The target is a DNA alkylation repair protein, possibly one domain of it: MSASLPIILTRLRRLGTQRNIAGMARFGITSKKAFGVGAGPLRLLAKNIGRDHARAHQLWKSGWLEARILAAFIDDPKLVTRRQMNAWVREFDNWAVCDGVCLHLFVKTRFAHEAAVRWCVRKAEFVKRAGFVMMAVLAVHDKEAADSVFRRYLRVIERSATDERNFVKKSVNWALRQIGKRNRRLGKEAMKVARRLAASGSSAARWVGSDAAREFAGKGIG
The binder is a nanobody, and this is the parent sequence at the outset: QVQLVESGGGLVQPGGSLRLSCAASGFTFSDYIMNWYRQVPGQGLEWVTSISTRGSTDYADSVKGRFTVSRDNPKSTVSLQMNSLKPEDTGVYYCMAFSEKMSWEFHWGQGTQVTVSS

Predicted complex (target, then binder):
């Protein structure tokens, strides 16, 4: 509302550092258009801008990594459409934009559970990742969803755990762990899934299950 | 208030050793990949080594076999043992913490000077 797009982009450029760019690249946050702004300064800038759906679209369209994450911070979840979510998810090209947009915007929309189910079966790496990231963040943030929603997600997780692509595999594991930590009933069910995966013939599934089971055992889950 | 404080730098002769330490506070240390970078005069920032949340290590080719990174999660510290030091190892060494969770948080120390000179 108050700041124009050129002003916001100038602030992002000033907040960015070349050493952050090097760090981002090292950890798989690669983008042709990145300023090198960490999440902390970005959240502060978003607070100063406030909610602005029109500005969020302008920021997304700019193509800059930090502008797209800033768009997720300032967009209004009540104004976000299914078409917008499906359009933005197809443009995810790294885990930071994927996880950032899911956690800070998509989870708050009325389409969040629908998106989790729709995206987790897609072939594109970061669309599929987004599906499982949505399951993970919903397990934490949707206090009102019934256990049956997450039991369904556990069945999807078990079927999908054989994907060997690192960013997908880690998101499947994350969803399993977060569902298991949601409550005692789901914890018991998630541990059973983890143990079956740990015995799988698939290397990815064995890792997903073994890692989750170790965390659950350490926390007395299951 | 996140803070990373490097220590242990100094002047050392070629072939000598130094042990750098980085003390961390203000975040959950065990959730972060810890890294050492160095700024060599006249060159850009160079990655030196990383240690994952689970202790897996990786090293730049120029330091393999001479440098060893370790972490102590209860004490929230990461250390760099530097052996067989060479003049080309001279620089400012920075500790950097990176979250591998859904947040891409970068925390950098102020750096500690290492000078390898006869």
């Amino acid at each position: 509302m108050s700041a124009s797009l050129p002003i916001i982009l100038t602030r992002l450029r000033r907040l960015g550092t070349q050493r952050n760019i090097a760090g981002m690249a090292r950890f798989g946050i690669t983008s042709k258009k990145a300023f090198g702004v960490g999440a902390g300064p970005l959240r502060l800038l978003a607070k100063n801008i406030g909610r602005d759906h029109a500005r969020a679209h302008q920021l997304w369209k700019s193509g800059w990594l930090e502008a797209r994450i800033l768009a997720a911070f300032i967009d209004d979840p009540k104004l976000v459409t299914r078409r917008q979510m499906n359009a933005w998810v197809r443009e995810f090209d790294n885990w930071a934009v994927c996880d950032g947009v899911c956690l800070h915007l998509f989870v708050k929309t009325r389409f969040a559970h629908e998106a989790a189910v729709r995206w987790c079966v897609r072939k594109a790496e970061f669309v599929k990742r987004a599906g499982f990231v949505m399951m993970a963040v919903l397990a934490v943030h949707d206090k009102e969803a019934a256990d049956s929603v997450f039991r369904r997600y556990l069945r999807v997780i078990e079927r999908s755990a054989t994907d060997e692509r690192n960013f997908v595999k880690k998101s499947v594991n994350w969803a399993l762990r977060q569902i298991g930590k949601r409550n005692r009933r789901l914890g018991k069910e998630a541990m059973k899934v983890a143990r079956r995966l740990a015995a799988s013939g698939s290397s990815a599934a064995r890792w997903v299950g073994s890692d989750a089971a170790r965390e659950f055992a350490g926390k007395g889950i299951g | 208030q996140v803070q990373l404080v490097e220590s242990g730098g100094g002047l050392v002769q070629p072939g000598g050793s130094l042990r750098l330490s980085c003390a961390a506070s203000g975040f959950t240390f065990s959730d972060y990949i810890m890294n050492w970078y160095r700024q060599v005069p006249g060159q850009g920032l160079e990655w030196v080594t990383s240690i994952s949340t689970r202790g897996s290590t990786d090293y730049a080719d120029s330091v393999k076999g001479r440098f060893t990174v370790s972490r102590d999660n209860p004490k929230s510290t990461v250390s760099l043992q530097m052996n067989s030091l060479k003049p080309e190892d001279t620089g400012v060494y920075y500790c950097m913490a990176f979250s591998e969770k859904m947040s891409w948080e970068f925390h950098w120390g102020q750096g500690t000077q290492v000078t390898v000179s006869s």
Every structure and every effect described below is a model's prediction, with no experiment behind it; residues are numbered sequentially along each chain.

The first round makes one substitution, Phe98 to Gly, in the nanobody's CDR3 loop. Phe98 lies against Phe27, Ile29 and Trp95 of the target. Scored against the target, the variant shows no predicted change in affinity, so the parent sequence stays as it is. Gly98 only grazes the target's Phe27, and the binder's Asn35 loses its contact there too. In exchange, the binder's Ser50 hydrogen-bonds to the target's Arg26, and its Phe106 now reaches Phe27. These gains may offset the lost aromatic surface.

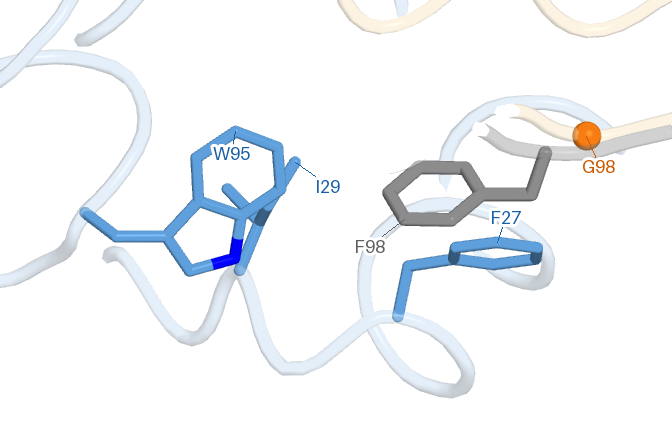
Phe98 to Gly, with the old side chain in gray, the new one in orange and the target's Phe27, Ile29 and Trp95 in blue. Dashes in these pictures mark polar contacts in a single prediction; the text follows the consensus of the predictions, so the two can differ.

The next round pairs two CDR3 substitutions, Phe98 to Ile and Ser103 to Arg. Phe98 has the contacts just described, while Ser103 comes only faintly near the target's Arg43. The interaction made by the double variant is predicted to lose strength against the parent sequence, which is kept. Ile98 holds on to Phe27 alone. Arg103 lies against Trp95 but sits near two target arginines, Arg129 and Arg177, and the whole binder shifts its pose. Repulsion between like charges is a plausible cause, though the pair can't be separated here.

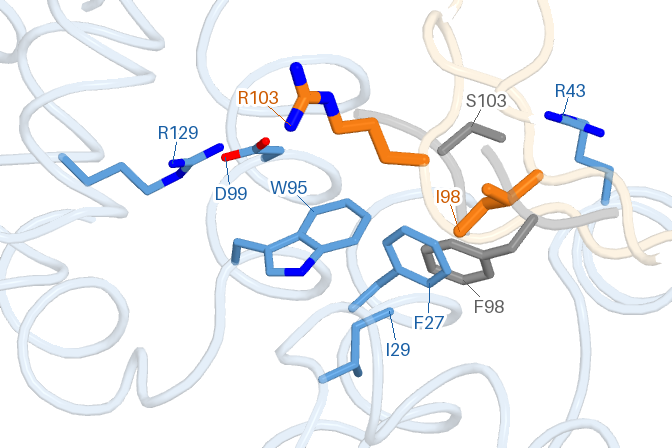
Phe98 to Ile and Ser103 to Arg, shown with the target's Phe27, Ile29, Arg43, Trp95, Asp99 and Arg129.

Met102 to Val and Phe106 to Tyr come together in the following round, both in CDR3. Met102 touches the target's Leu103 and Trp174; Phe106 rests on Asn20, Gly23 and Met24. Put simply, the pair is predicted to make this binder stick to the target less tightly, and the parent sequence carries on unchanged. Val102 makes only slight contact with Leu103, while Tyr106 keeps all three of its neighbors. The shorter side chain at 102 may cost some nonpolar contact, but the added hydroxyl at 106 could matter as well.

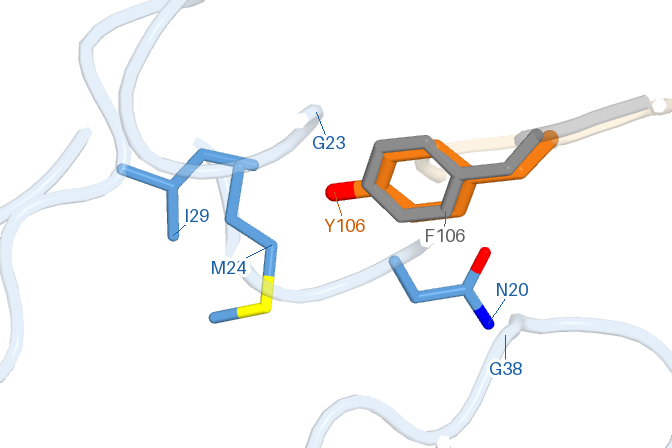
Phe106 to Tyr, shown with the target's Asn20, Gly23, Met24, Ile29 and Gly38.

Now Arg54 to Trp, in CDR2, is combined with Trp104 to Arg, in CDR3. Arg54 forms a salt bridge with the target's Asp211, although the like-charged Arg214 is close by. Trp104 nestles among Ile29, Gly38, Leu42, Ile69 and Ala96, and its side chain hydrogen-bonds to the backbone of Val37. With both substitutions installed, the binder is expected to prove inferior, so neither is kept. Trp54 finds no steady partner. Arg104 keeps the hydrogen bond but touches only Ile69 and Ala96. A charged side chain is probably a poor match for such a nonpolar setting, though the change at 54 may contribute.

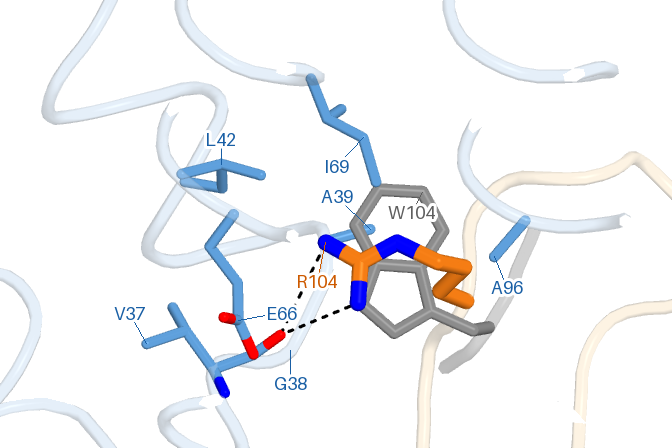
Trp104 to Arg, shown with the target's Val37, Gly38, Ala39, Leu42, Glu66, Ile69 and Ala96.

Phe106 to Tyr is next tried alone. The phenylalanine still sits against the target's Asn20, Gly23 and Met24. In this binder, the substitution is predicted to reduce binding, and Phe106 remains in the parent sequence. Tyr106 touches Asn20, Met24 and Gly38, giving up Gly23. The ring is still there, so the likely problem is the extra polar hydroxyl in a largely nonpolar spot.

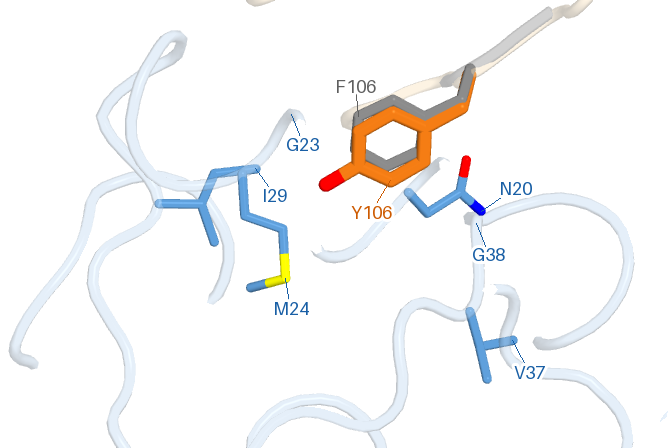
Phe106 to Tyr on its own, shown with the target's Asn20, Gly23, Met24, Ile29, Val37 and Gly38.

The CDR2 position gets its own test with Arg54 to Gln. As before, Arg54 pairs with the target's Asp211 and has Arg214 nearby. The variant is predicted to bring no change in affinity, and the parent sequence stands. Gln54 makes no steady contact. The binder's Glu105 picks up a hydrogen bond to the backbone of Gly40, while its Phe98 lets go of Ile29. Losing the salt bridge may cost little because Arg54 also faces a like charge.

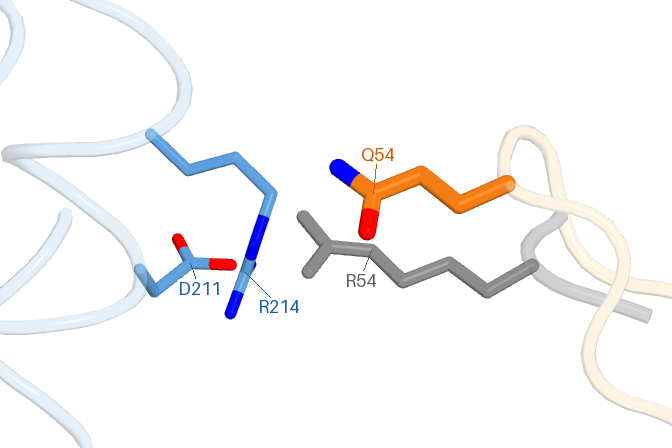
Arg54 to Gln, shown with the target's Asp211 and Arg214.

Two neighbors in CDR3 change next: Met102 to Gly and Ser103 to Met. Met102 touches the target's Leu103 and Trp174, and Ser103 has only its faint approach to Arg43. The interaction made by this variant is predicted to gain strength over the parent sequence, and both substitutions are carried forward. Gly102 skims Leu103 and His104 of the target, while Met103 settles against Ala39, Ile69 and Phe73. The binder's Trp104 also reaches Leu65, although Glu105 loses its salt bridge with Arg43 and Phe98 its contact with Ile29. The new nonpolar contacts at 103 are the likeliest source of the gain, but Gly102 can't be ruled out as a contributor.

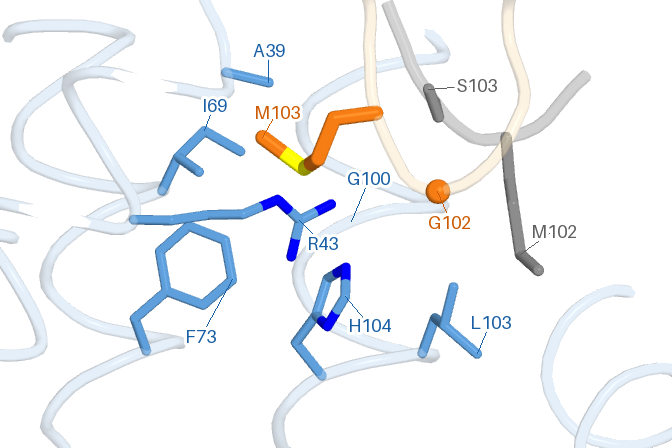
Met102 to Gly and Ser103 to Met, shown with the target's Ala39, Arg43, Ile69, Phe73, Gly100, Leu103 and His104.

From that new parent sequence, Met103 becomes Leu. The methionine lies against the target's Ala39, Ile69 and Phe73. Put simply, Met103 to Leu is predicted to make this binder stick to the target more tightly, so Leu103 joins the parent sequence. It touches the same three residues, and the salt bridge from the binder's Arg54 to Asp211 disappears. The contacts don't explain the improvement; they show only that leucine suits this nonpolar site too.

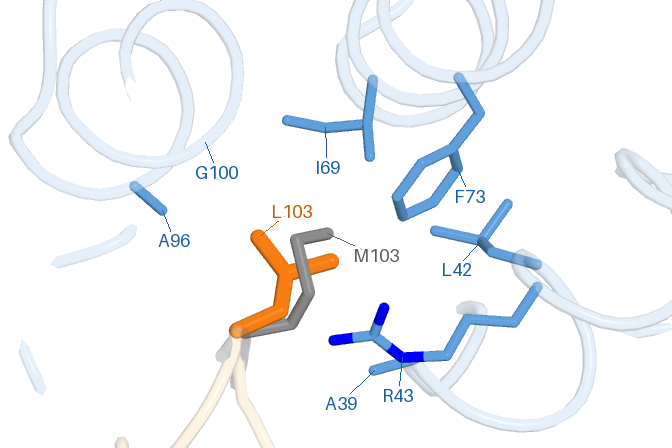
Met103 to Leu, shown with the target's Ala39, Leu42, Arg43, Ile69, Phe73, Ala96 and Gly100.

Met96 to Asn follows, at the start of CDR3. Met96 makes only light contact with the target's Gly23 and Phe27. With Asn96 installed, the binder is expected to prove far inferior, and Met96 stays. The asparagine has no steady target contact, even as Arg54 regains its salt bridge with Asp211. A polar side chain may suit this position badly, but such light contacts can't account for so large a loss.

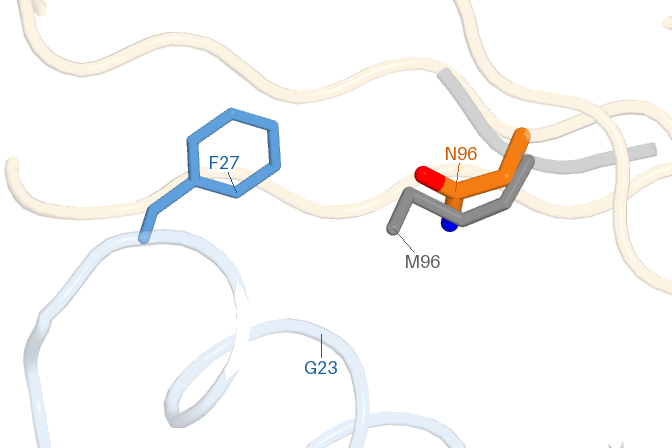
Met96 to Asn, shown with the target's Gly23 and Phe27.

Leu103 to Met and Phe106 to Met are then made together. Leu103 touches the target's Ala39, Ile69 and Phe73; Phe106 touches Asn20, Gly23 and Met24. In this binder, the pair is not predicted to alter binding, so the parent sequence keeps Leu103 and Phe106. Both methionines reproduce the contacts of the residues they replace. Arg54 regains its salt bridge with Asp211, while Trp104 loses Leu65. Similar nonpolar character at both positions probably explains the even result.

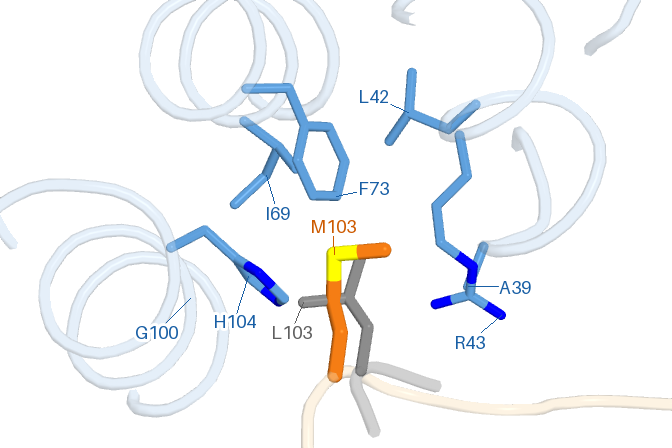
Leu103 to Met, shown with the target's Ala39, Leu42, Arg43, Ile69, Phe73, Gly100 and His104.

Phe98 to Asp and Phe106 to Ser are paired next. In the current parent sequence, Phe98 touches the target's Phe27 and Trp95, and Phe106 keeps its place against Asn20, Gly23 and Met24. The variant is predicted to suffer a large loss in affinity, and both phenylalanines stay. The model can't place either new side chain with confidence, so there are no contacts to interpret. Replacing two nonpolar aromatics with a charged residue and a small polar one is a likely cause, with the shares unknown.

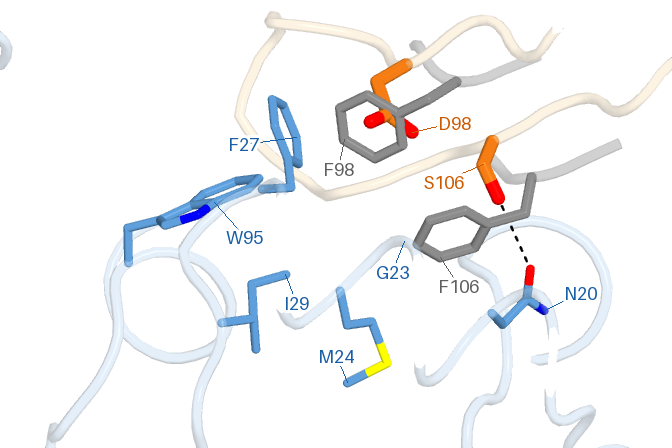
Phe98 to Asp and Phe106 to Ser, shown with the target's Asn20, Gly23, Met24, Phe27, Ile29 and Trp95.

Trp104 to His and Phe106 to Leu come as another CDR3 pair. Trp104 touches the target's Met24, Ile29, Leu42, Leu65, Ile69 and Ala96, and its side chain hydrogen-bonds to the backbone of Val37. Phe106 sits where it did before. The interaction made by the double variant is predicted to gain strength over the parent sequence, which takes on both substitutions. His104 keeps the bond to Val37, touches Met24, Ile29, Gly38 and Trp95, and adds a backbone-to-backbone hydrogen bond with Ala39. Leu106 keeps all of phenylalanine's contacts, and the Arg54 salt bridge returns. The added hydrogen bond may help, but the gain can't be assigned to either substitution.

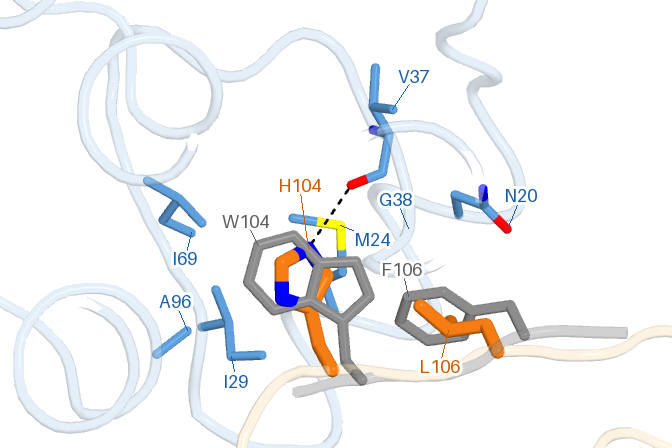
Trp104 to His and Phe106 to Leu, shown with the target's Asn20, Met24, Ile29, Val37, Gly38, Ile69 and Ala96.

Attention moves to CDR1 with Ile33 to Gly. Ile33 rests on the target's Phe27. Put simply, the substitution is predicted to make this binder stick to the target less tightly, and Ile33 is retained. Gly33 has no steady contact, and the binder's Leu106 loses Gly23. New contacts elsewhere, from Phe98 to Met24, from Lys101 to Trp174 and from the backbone of Gly102 to Asp99, evidently don't compensate. The missing nonpolar side chain against Phe27 is the probable reason.

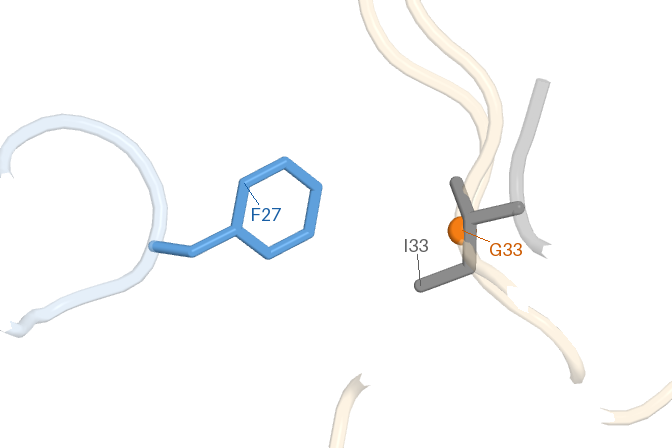
Ile33 to Gly, shown with the target's Phe27.

Back in CDR3, Leu103 to Trp is joined by Leu106 to Tyr. Leu103 now touches the target's Ala39, Ile69, Phe73, Gly100 and His104, while Leu106 touches Asn20, Gly23 and Met24. With both installed, the binder is expected to prove far inferior, so the leucines remain. Yet Trp103 keeps every leucine contact and adds Trp95, Ala96 and a hydrogen bond to Ala96's backbone, and Tyr106 keeps its three. The contact count gives no warning of this result. Excess bulk at 103 or the hydroxyl at 106 might be to blame.

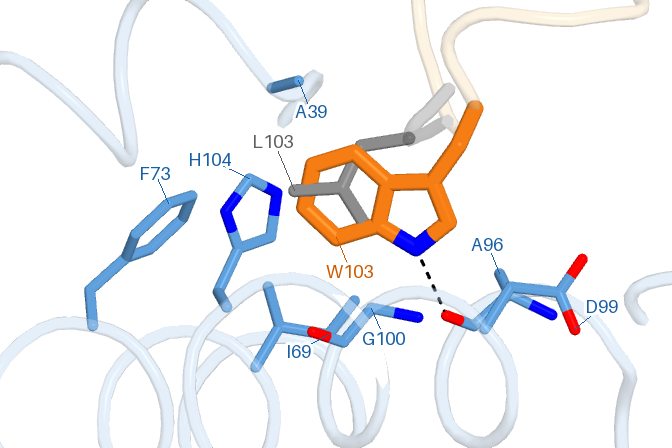
Leu103 to Trp, shown with the target's Ala39, Ile69, Phe73, Ala96, Asp99, Gly100 and His104.

Asn35 to Tyr tests CDR1 again. Asn35 lies against the target's Phe27. In this binder, the substitution is predicted to reduce binding greatly, and Asn35 is kept. The model has no trustworthy placement for Tyr35, so its contacts can't be read. The much larger side chain may simply not fit.

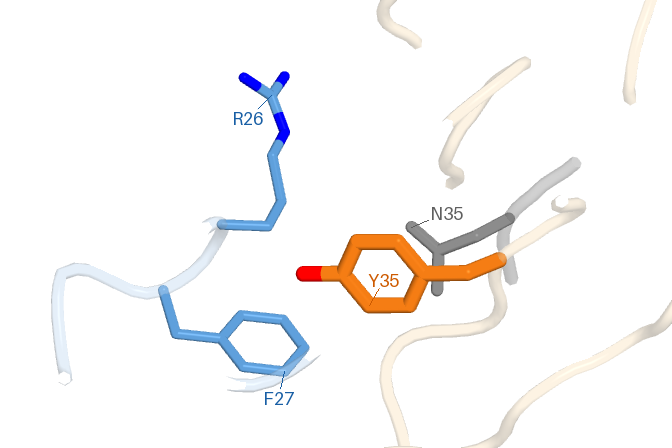
Asn35 to Tyr, shown with the target's Arg26 and Phe27.

Met96 to Leu and Glu105 to Asp are made together, both in CDR3. Met96 lightly touches the target's Gly23 and Phe27; Glu105 touches Ala39 and forms a salt bridge with Arg43. The variant is predicted to show a loss in affinity, leaving the parent sequence unchanged. Leu96 makes only light contact with Gly23. Asp105 comes near Ala39 and Gly40 but has no salt bridge. Aspartate's shorter side chain is a reasonable explanation, though Leu96 may share the blame.

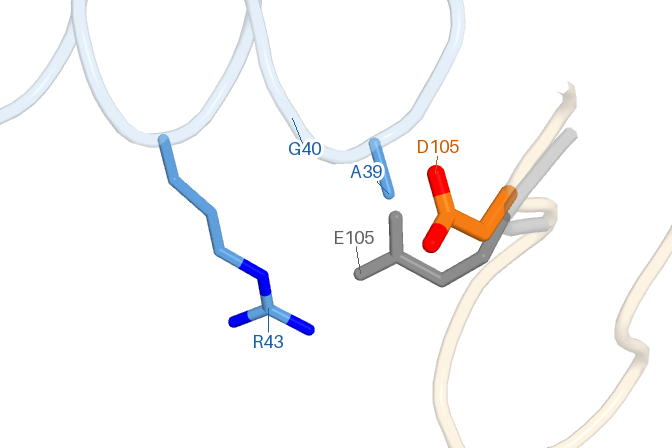
Glu105 to Asp, shown with the target's Ala39, Gly40 and Arg43.

The best design overall is therefore the parent sequence as it stood after Trp104 to His and Phe106 to Leu. It differs from the starting nanobody by Gly102, Leu103, His104 and Leu106, and is predicted to bind far better: QVQLVESGGGLVQPGGSLRLSCAASGFTFSDYIMNWYRQVPGQGLEWVTSISTRGSTDYADSVKGRFTVSRDNPKSTVSLQMNSLKPEDTGVYYCMAFSEKGLHELHWGQGTQVTVSS

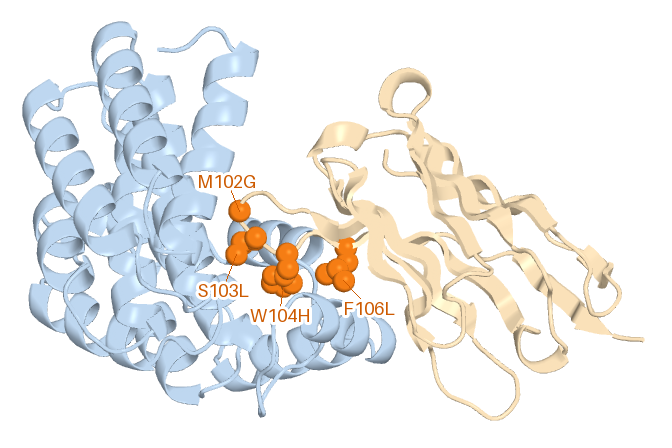
The whole complex, with the target in pale blue, the binder in pale orange and the side chains that differ from the start as orange spheres.

What does this target want from a binder? The predictions favor a mostly nonpolar CDR3 surface with a few well-placed polar contacts. Position 103 should carry a medium-sized nonpolar side chain, leucine ahead of methionine, against Ala39, Ile69 and Phe73; arginine and tryptophan there both came in losing pairs. Position 106 favors leucine, phenylalanine or methionine beside Asn20, Gly23 and Met24, and tyrosine is best avoided. At 104, histidine combines contacts with a hydrogen bond to Val37's backbone, whereas arginine appeared in a weaker pair.

Around Phe27, the predictions favor keeping Ile33 and Asn35, and Met96 nearby should not become asparagine. Phe98 tolerates glycine, at least in the starting design, but a charge there is a risk. Glu105 is worth keeping for its salt bridge with Arg43, although one improved variant lacked that bond. Arg54 looks less critical, since glutamine does as well. The broader lesson is to match the character and size of each site, because more contacts alone don't guarantee a better predicted binder.